# Substitutions in an antibody Fv against the antitoxin PasI

A cysteine sits near the C-terminus of the target, between a pair of leucines and two closing glycines. It marks one end of a site that mixes aliphatic side chains with polar loops. The target is PasI (RatB), the antitoxin component of a RatAB module from Sporomusaceae.

Target sequence: MKQITIEIQCRLPADKKTLSLQASPGATVAEVLAEAGLTGISEAIVVYNGQAVCPDDKLTADGVIIILPLLCGG

Starting Fv: VH: QVKLQQSGAEFVKAGASVKLSCKTSGYDFLYYNTHWVKQSPGQGLEWIGEIFPKYDNTNYNQKFKGKATLTVDKSSSTAYMHLNSLTSEDSAVYYCTSSDVIMTSWGQGTTVTVSS VL: DIELTQSPLSLPVSLGDQASISCTSSQSVRLNKVNTLLHWYLQKPGQSPKLLIYTASNRASGVPDRFSGSGSGTDFTLKISRVEAADLGIYFCSQNLRISWTFGGGTKLEIK

Predicted structure:
């Protein structure tokens, strides 16, 4: 079984952290975030390799999930 | 200070290729997408594609598949776009931009002029 | 792809007028409960585009409060309460829901 490596960068001010985990190709964003203990972030913007994603979107390759607060100018 | 410095104007013959560069500074290049956008004379903006430098992950507008190839040099924080088989329709200003989720920083643009 | 249609294509105004620019998407650009991935850019003559409004209604840093964005789902509006000479140029809406970025065709704000 071929696993993919997902780096997670949570950039929320109250919960900044970085971690890495292994997932099966085709795991959803929601599943990976839940495994990382990052639930209840429905108002954050979640970005996978630079693309905004929804909870049901699937992860197919090694990559980085970045969790951003509501955008603040700039 | 976030900066995207693009290479100089290109004057090339139809059928040739060109490689445009976008040297970045002032942010963590590996973790932000770099996009390329075309602006034809008198026309709007067309997204060409993007590259996520950490993993070299690319996505292309279907119209530009086969025309454009996006790469990066991680050590110099520089993005590149290669355009092949140029025609007069490729004459345009090409921008690089960076995004965390939206395009907030733009290069100054590179003009490509293709002569027959 | 999600198509964005702007109207009008050209908007002649007098300085001090209110201006209103429309952007309509072919399908919803809502990402989640609070975030809609619809943005506005201004390109002044001879310059690169600059971000004006992000996520439908949030002003970018340094953008005066006479600019306001509104709308949801598929219908969006950019308003300028009092047009100044510095506001002249071409306005683009843009979206990046999911895979492809697209841009509206542009609205040229110009003096009557």
């Amino acid at each position: 079984m071929k696993q993919i490596t997902i780096e997670i960068q949570c950039r929320l001010p109250a919960d900044k952290k970085t971690l890495s985990l292994q997932a099966s190709p085709g795991a959803t964003v929601a599943e990976v975030l839940a495994e990382a203990g990052l639930t209840g972030i429905s108002e954050a913007i979640v970005v996978y390799n630079g693309q905004a994603v929804c909870p049901d979107d699937k992860l197919t390759a090694d990559g980085v999930i970045i969790i951003l607060p509501l955008l603040c100018g700039g | 200070q976030v900066k995207l410095q693009q290479s100089g104007a290109e004057f090339v013959k139809a059928g040739a290729s060109v490689k445009l560069s976008c040297k970045t500074s002032g942010y963590d290049f590996l973790y932000y997408n770099t996009h390329w956008v075309k602006q034809s004379p008198g026309q709007g903006l067309e997204w060409i594609g993007e590259i996520f430098p950490k993993y070299d992950n690319t996505n292309y507008n279907q119209k530009f598949k086969g025309k454009a190839t996006l790469t990066v040099d991680k050590s110099s924080s520089t993005a590149y776009m290669h355009l092949n088989s140029l025609t007069s329709e490729d004459s345009a200003v090409y921008y690089c931009t960076s995004s965390d989720v939206i395009m907030t920083s733009w290069g100054q643009g590179t003009t490509v002029t293709v002569s027959s | 792809d999600i198509e964005l249609t702007q109207s009008p294509l050209s908007l002649p105004v007098s300085l001090g007028d209110q201006a209103s620019i429309s952007c309509t998407s072919s399908q919803s650009v809502r990402l989640n409960k609070v975030n809609t991935l619809l943005h506005w850019y201004l390109q002044k003559p001879g310059q690169s585009p600059k971000l004006l409004i992000y996520t439908a209604s949030n002003r970018a840093s340094g953008v005066p409060d006479r600019f306001s964005g509104s709308g949801s789902g598929t219908d969006f509006t950019l308003k300028i309460s009092r047009v100044e000479a510095a506001d002249l140029g071409i306005y683009f809406c843009s979206q990046n829901l999911r895979i492809s970025w697209t841009f509206g065709g542009g609205t040229k704000l110009e003096i009557k």

The binder's residues are labelled HC (heavy chain) or LC (light chain) and numbered sequentially along each chain. Residues without a chain label belong to the target. All structures, and the direction of every change in binding, are computed predictions that no measurement has confirmed.

## Mutant 1: HC Y55L

HC Y55L ranks about level with the starting design. In CDR-H2, the tyrosine lies against D62, G63 and V64, whereas leucine reaches only G63. The ring's extra contacts therefore seem to add little. The start remains the running best.

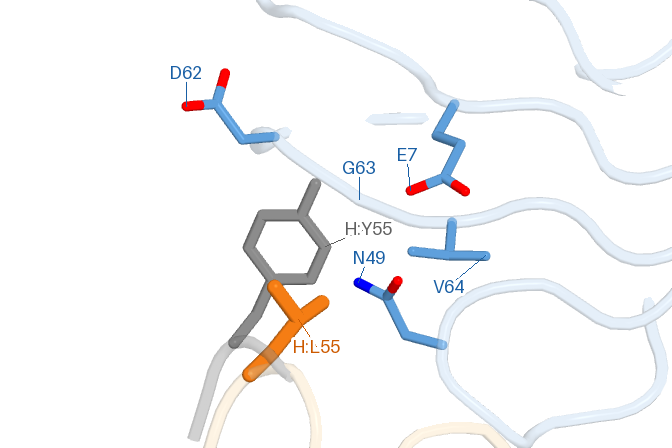
HC Y55L near D62, G63 and V64, with the old side chain gray, the new one orange and target residues blue. Here and below, any dashes link polar atoms that lie close in one sampled model; the text goes by what most predictions agree on, which may be fewer bonds.

## Mutant 2: HC V101W

HC V101W is computed to be roughly neutral and is not kept. This CDR-H3 valine meets a hydrophobic patch of I45, V47, L68 and L71, of which tryptophan retains I45 and V47. Elsewhere, HC N33 gains a hydrogen bond to the N49 backbone, while bonds to R11 and the E43 backbone disappear. The bulk appears to be tolerated without net benefit.

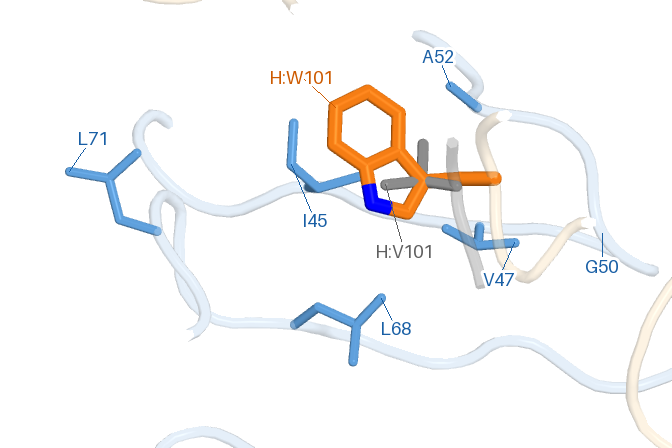
HC V101W with I45, V47, L68 and L71.

## Mutant 3: HC Y31E

With HC Y31E, the design ranks lower. The CDR-H1 tyrosine hydrogen-bonds to E7 and rests against E7, Q9 and V64. Glutamate trades all of this for a salt bridge to R11, which loses its hydrogen bond to HC Y32. Although HC Y55 picks up a bond to E7, the new polar contacts apparently cannot replace the ring, so tyrosine stays.

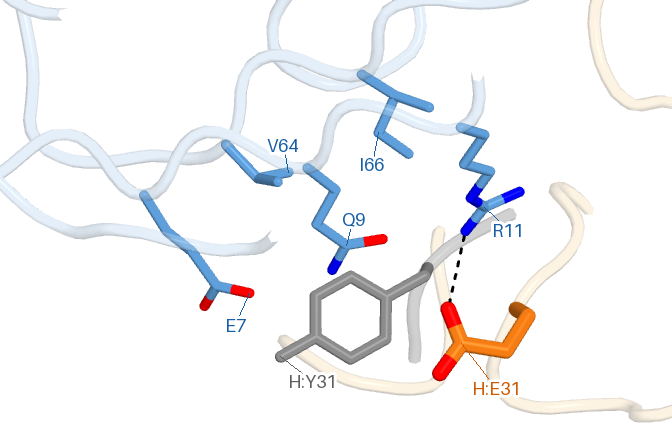
HC Y31E with E7, Q9, R11 and V64.

## Mutant 4: LC Y54F

LC Y54F leaves the ranking essentially unchanged. This framework tyrosine touches L71 and C72 and hydrogen-bonds to the L71 backbone. Phenylalanine, lacking the hydroxyl, keeps only the packing against L71. A new bond from LC N32 to the S42 backbone may offset the loss. The running best is unchanged.

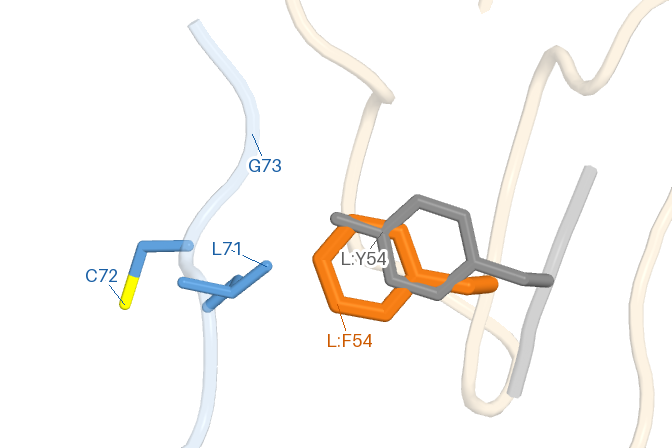
LC Y54F beside L71, C72 and G73.

## Mutant 5: HC D100N

HC D100N is computed to be favorable and becomes the running best. The CDR-H3 aspartate sits against L68, while asparagine only grazes V47 and L68. HC Y32 loses its bond to R11, and HC V101 loses I45 and L68, so the contacts do not explain the gain. One possibility is that a neutral amide costs less to desolvate than a carboxylate beside a hydrophobic surface.

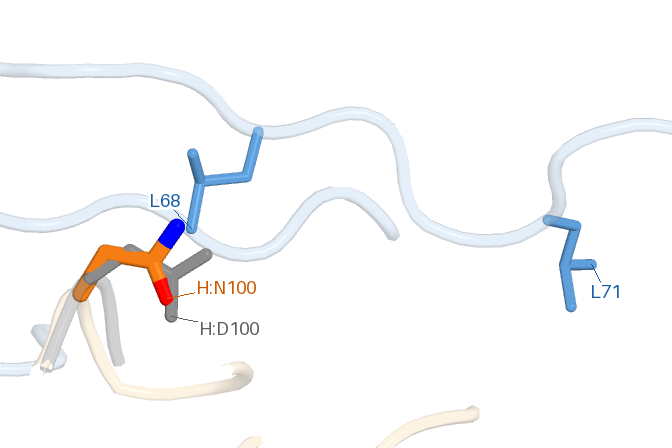
HC D100N near L68 and L71.

## Mutant 6: HC Y31R

HC Y31R makes the design far less likely to bind, by the model, and is dropped. In the running best, tyrosine bonds to E7 and covers Q9 and V64. Arginine could in principle pair with E7, but this mutant yields no reliable bound structure, so its contacts cannot be read. A flexible, charged chain may be a poor substitute for a ring on these strands.

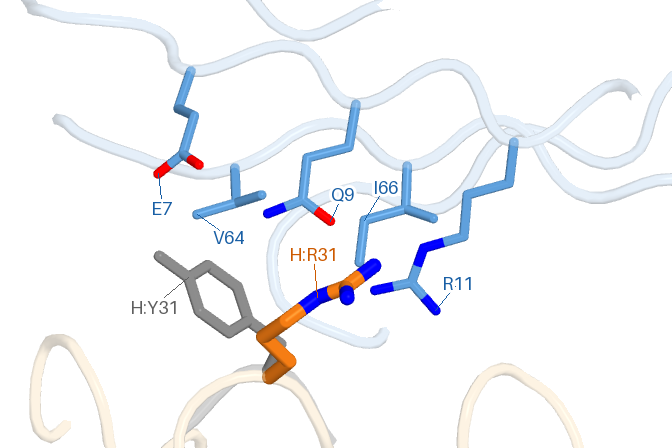
HC Y31R, overlaid on the earlier design's pose, with E7, Q9, R11 and V64.

## Mutant 7: HC Y31H

HC Y31H ranks lower than the running best. Histidine contacts V64 and I66 but gives up Q9 and the hydrogen bond to E7. Salt bridges form from HC D28 to R11 and from HC K54 to E7, yet do not make up the difference. Together, the substitutions here suggest a preference for tyrosine's large, neutral ring, which is retained.

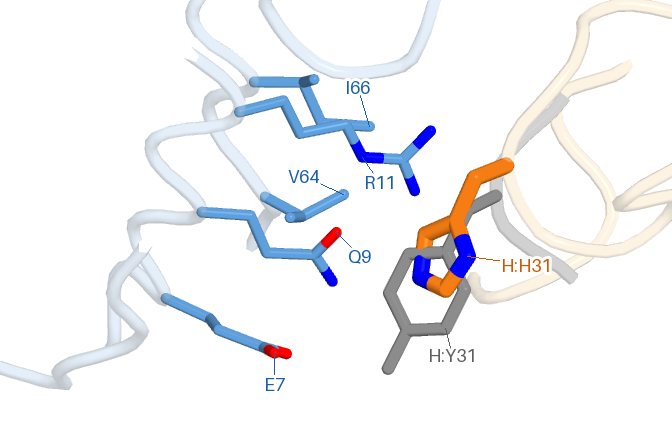
HC Y31H with E7, Q9, V64 and I66.

## Mutant 8: HC V101E

HC V101E is computed to be strongly unfavorable. Valine now contacts V47, Q51 and A52, whereas the glutamate mutant cannot be placed on the target with confidence. Since tryptophan is tolerated here in the starting design, the likelier problem is charge rather than size: a carboxylate would shed water beside nonpolar residues. Valine stays.

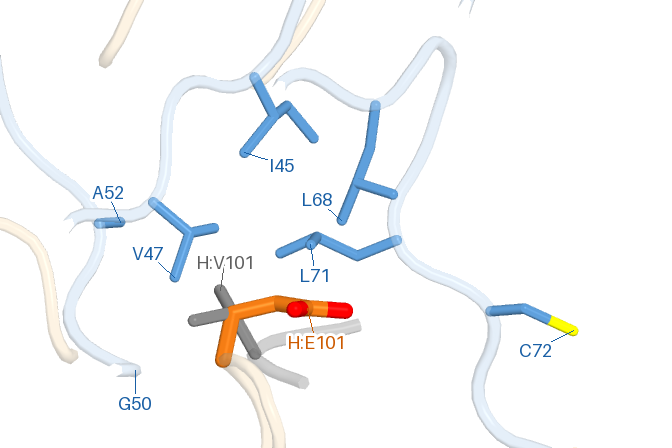
HC V101E with I45, V47, A52 and L68.

## Mutant 9: HC M103D/LC L31V

The pair HC M103D/LC L31V ranks higher, and both substitutions are carried forward. At HC 103 in CDR-H3, neither methionine nor aspartate makes a persistent target contact at this stage. In CDR-L1, the shorter valine keeps leucine's contact with A52 but loses I45. LC R98 also gains a backbone-to-backbone hydrogen bond with A52. That bond may contribute, but the effects of the two substitutions cannot be separated.

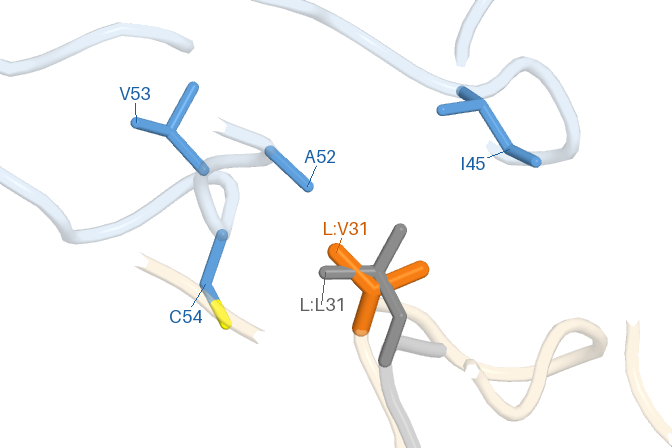
LC L31V near I45 and A52.

## Mutant 10: HC F52M

HC F52M leaves the Fv less likely to bind, by the model. The CDR-H2 phenylalanine spans N49, G50 and V64. Methionine misses G50, and HC N33 loses its hydrogen bond to that glycine's backbone, while HC Y55 exchanges D62 for V64. A flat ring plausibly fits the exposed backbone of a glycine better than a flexible chain does. Phenylalanine is kept.

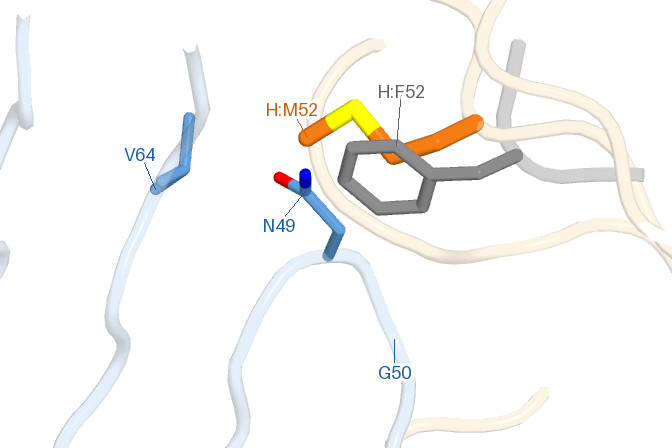
HC F52M with N49, G50 and V64.

## Mutant 11: HC F52L/HC N59Q

HC F52L/HC N59Q ranks much lower and is discarded. Leucine holds only N49, losing both G50 and V64. At HC 59, also in CDR-H2, either amide merely brushes Q51. Loss of the ring's packing would agree with the methionine result, although the glutamine may share responsibility.

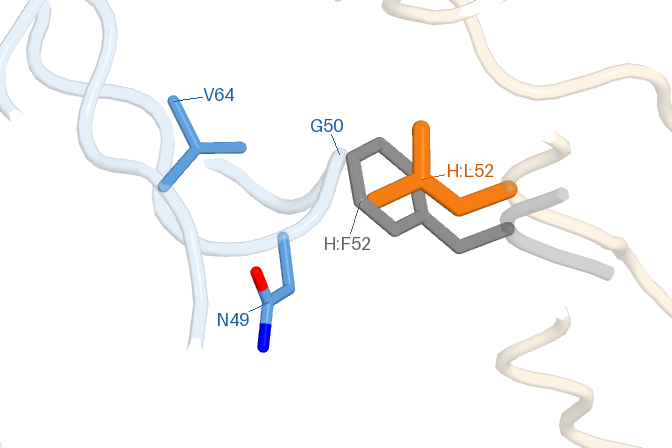
HC F52L with N49, G50 and V64.

## Mutant 12: LC I99L

LC I99L is computed to be unfavorable, so isoleucine remains. Both isomers lie against Q51 from CDR-L3, and the contacts offer no explanation. Isoleucine's beta branch may suit the local loop shape better.

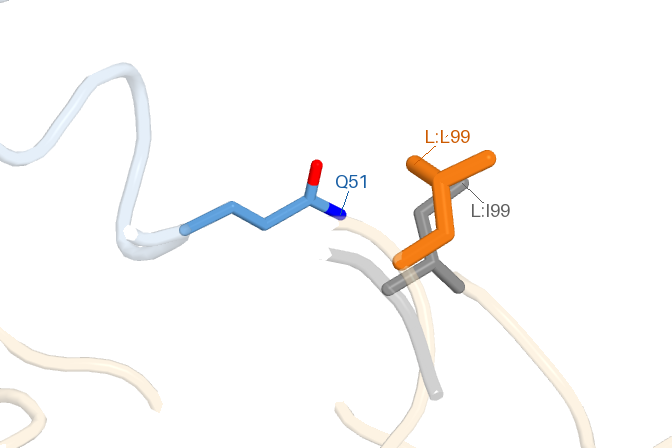
LC I99L beside Q51.

## Mutant 13: HC Y55N

With HC Y55N, the design is more likely to bind, by the model, and becomes the running best. Tyrosine's packing against D62 and G63 gives way to a hydrogen bond from asparagine to N49. HC N57 also comes against N49, and HC Y31 regains Q9. The level result with leucine suggests that the ring is dispensable, and a short amide may improve on both by offering N49 a polar partner.

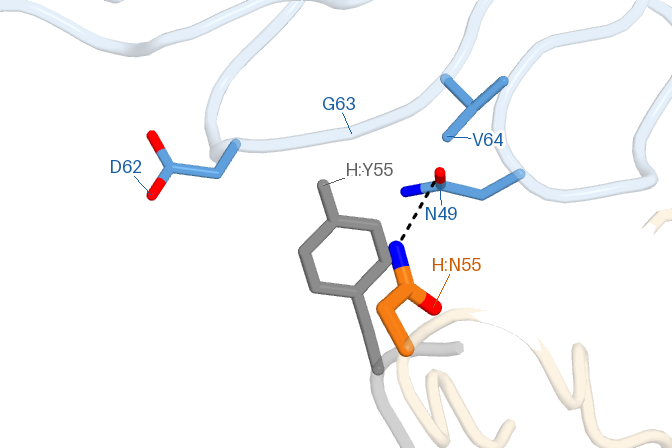
HC Y55N with N49, D62 and G63.

## Mutant 14: LC N32R

LC N32R ranks far lower and is not adopted. The CDR-L1 asparagine rests on E43 and hydrogen-bonds to the A44 backbone. No dependable complex emerges with arginine, despite the nearby acidic side chain. The backbone bond may require a short side chain at a precise distance.

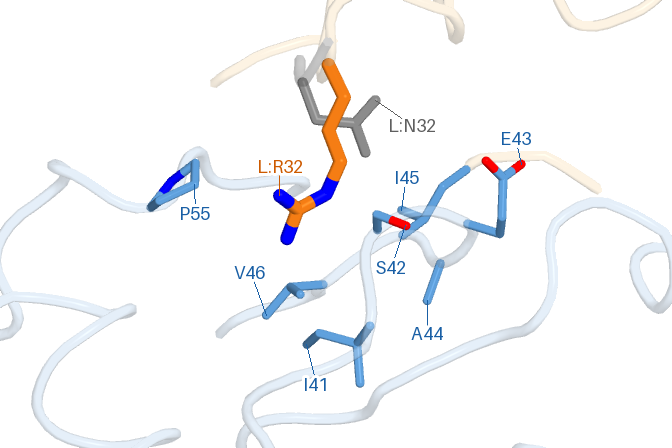
LC N32R with S42, E43, A44 and I45.

## Mutant 15: LC V34N

LC V34N is about as likely to bind as the running best, by the model, and is not carried forward. Asparagine preserves this CDR-L1 valine's contact with E43 and adds a hydrogen bond to it, but LC N32 loses its own E43 contact. The changes may cancel, or the new bond may gain little over bonding to water.

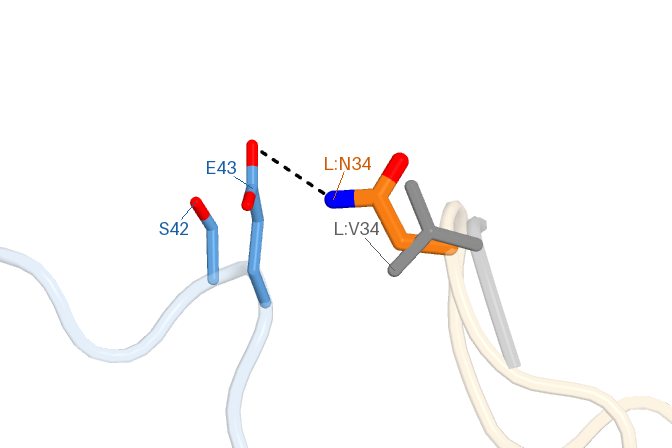
LC V34N beside S42 and E43.

## The final design

The overall best carries HC Y55N/HC D100N/HC M103D/LC L31V. It ranks far higher than the start, and its interface is predicted with moderate confidence.

Final Fv: VH: QVKLQQSGAEFVKAGASVKLSCKTSGYDFLYYNTHWVKQSPGQGLEWIGEIFPKNDNTNYNQKFKGKATLTVDKSSSTAYMHLNSLTSEDSAVYYCTSSNVIDTSWGQGTTVTVSS VL: DIELTQSPLSLPVSLGDQASISCTSSQSVRVNKVNTLLHWYLQKPGQSPKLLIYTASNRASGVPDRFSGSGSGTDFTLKISRVEAADLGIYFCSQNLRISWTFGGGTKLEIK

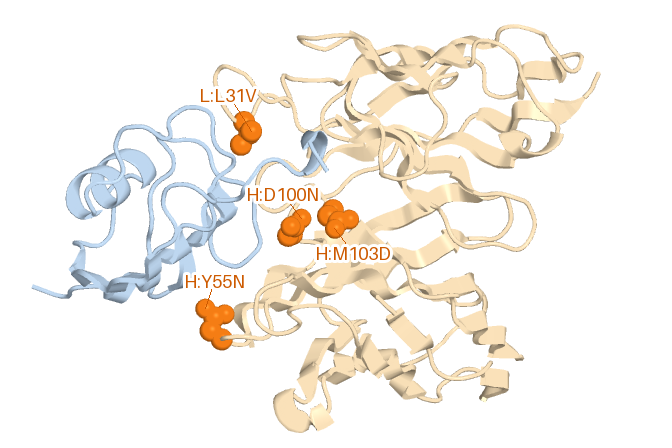
The final complex, with the target pale blue, the binder pale orange and side chains that differ from the start as orange spheres.

## What this target wants from a binder

The predictions favor aromatic rings on the surface around V64. In the final model, HC Y31 covers Q9, V64 and I66, while HC F52 covers N49, G50 and V64. Every mutant that replaces either ranks lower.

Along the loops, they favor short amides: HC N55 bonds to N49, and LC N32 to the A44 backbone. HC N33 and LC N35 make similar backbone bonds, and salt bridges join HC D28 to R11 and LC R98 to D57, though these positions are untested.

Near V47, A52 and L68, the preference is for uncharged side chains, with asparagine at HC 100 and a hydrophobic residue at HC 101. Isoleucine is preferred to leucine at LC 99, against Q51. HC D103, which touches L71 in the final model, and LC V31 are supported only as a pair. Beside L71 and C72, either tyrosine or phenylalanine serves at LC 54.

The predictions argue against removing the rings at HC 31 and HC 52, placing glutamate at HC 101, or introducing arginine at HC 31 or LC 32, even though an acidic target residue lies near each.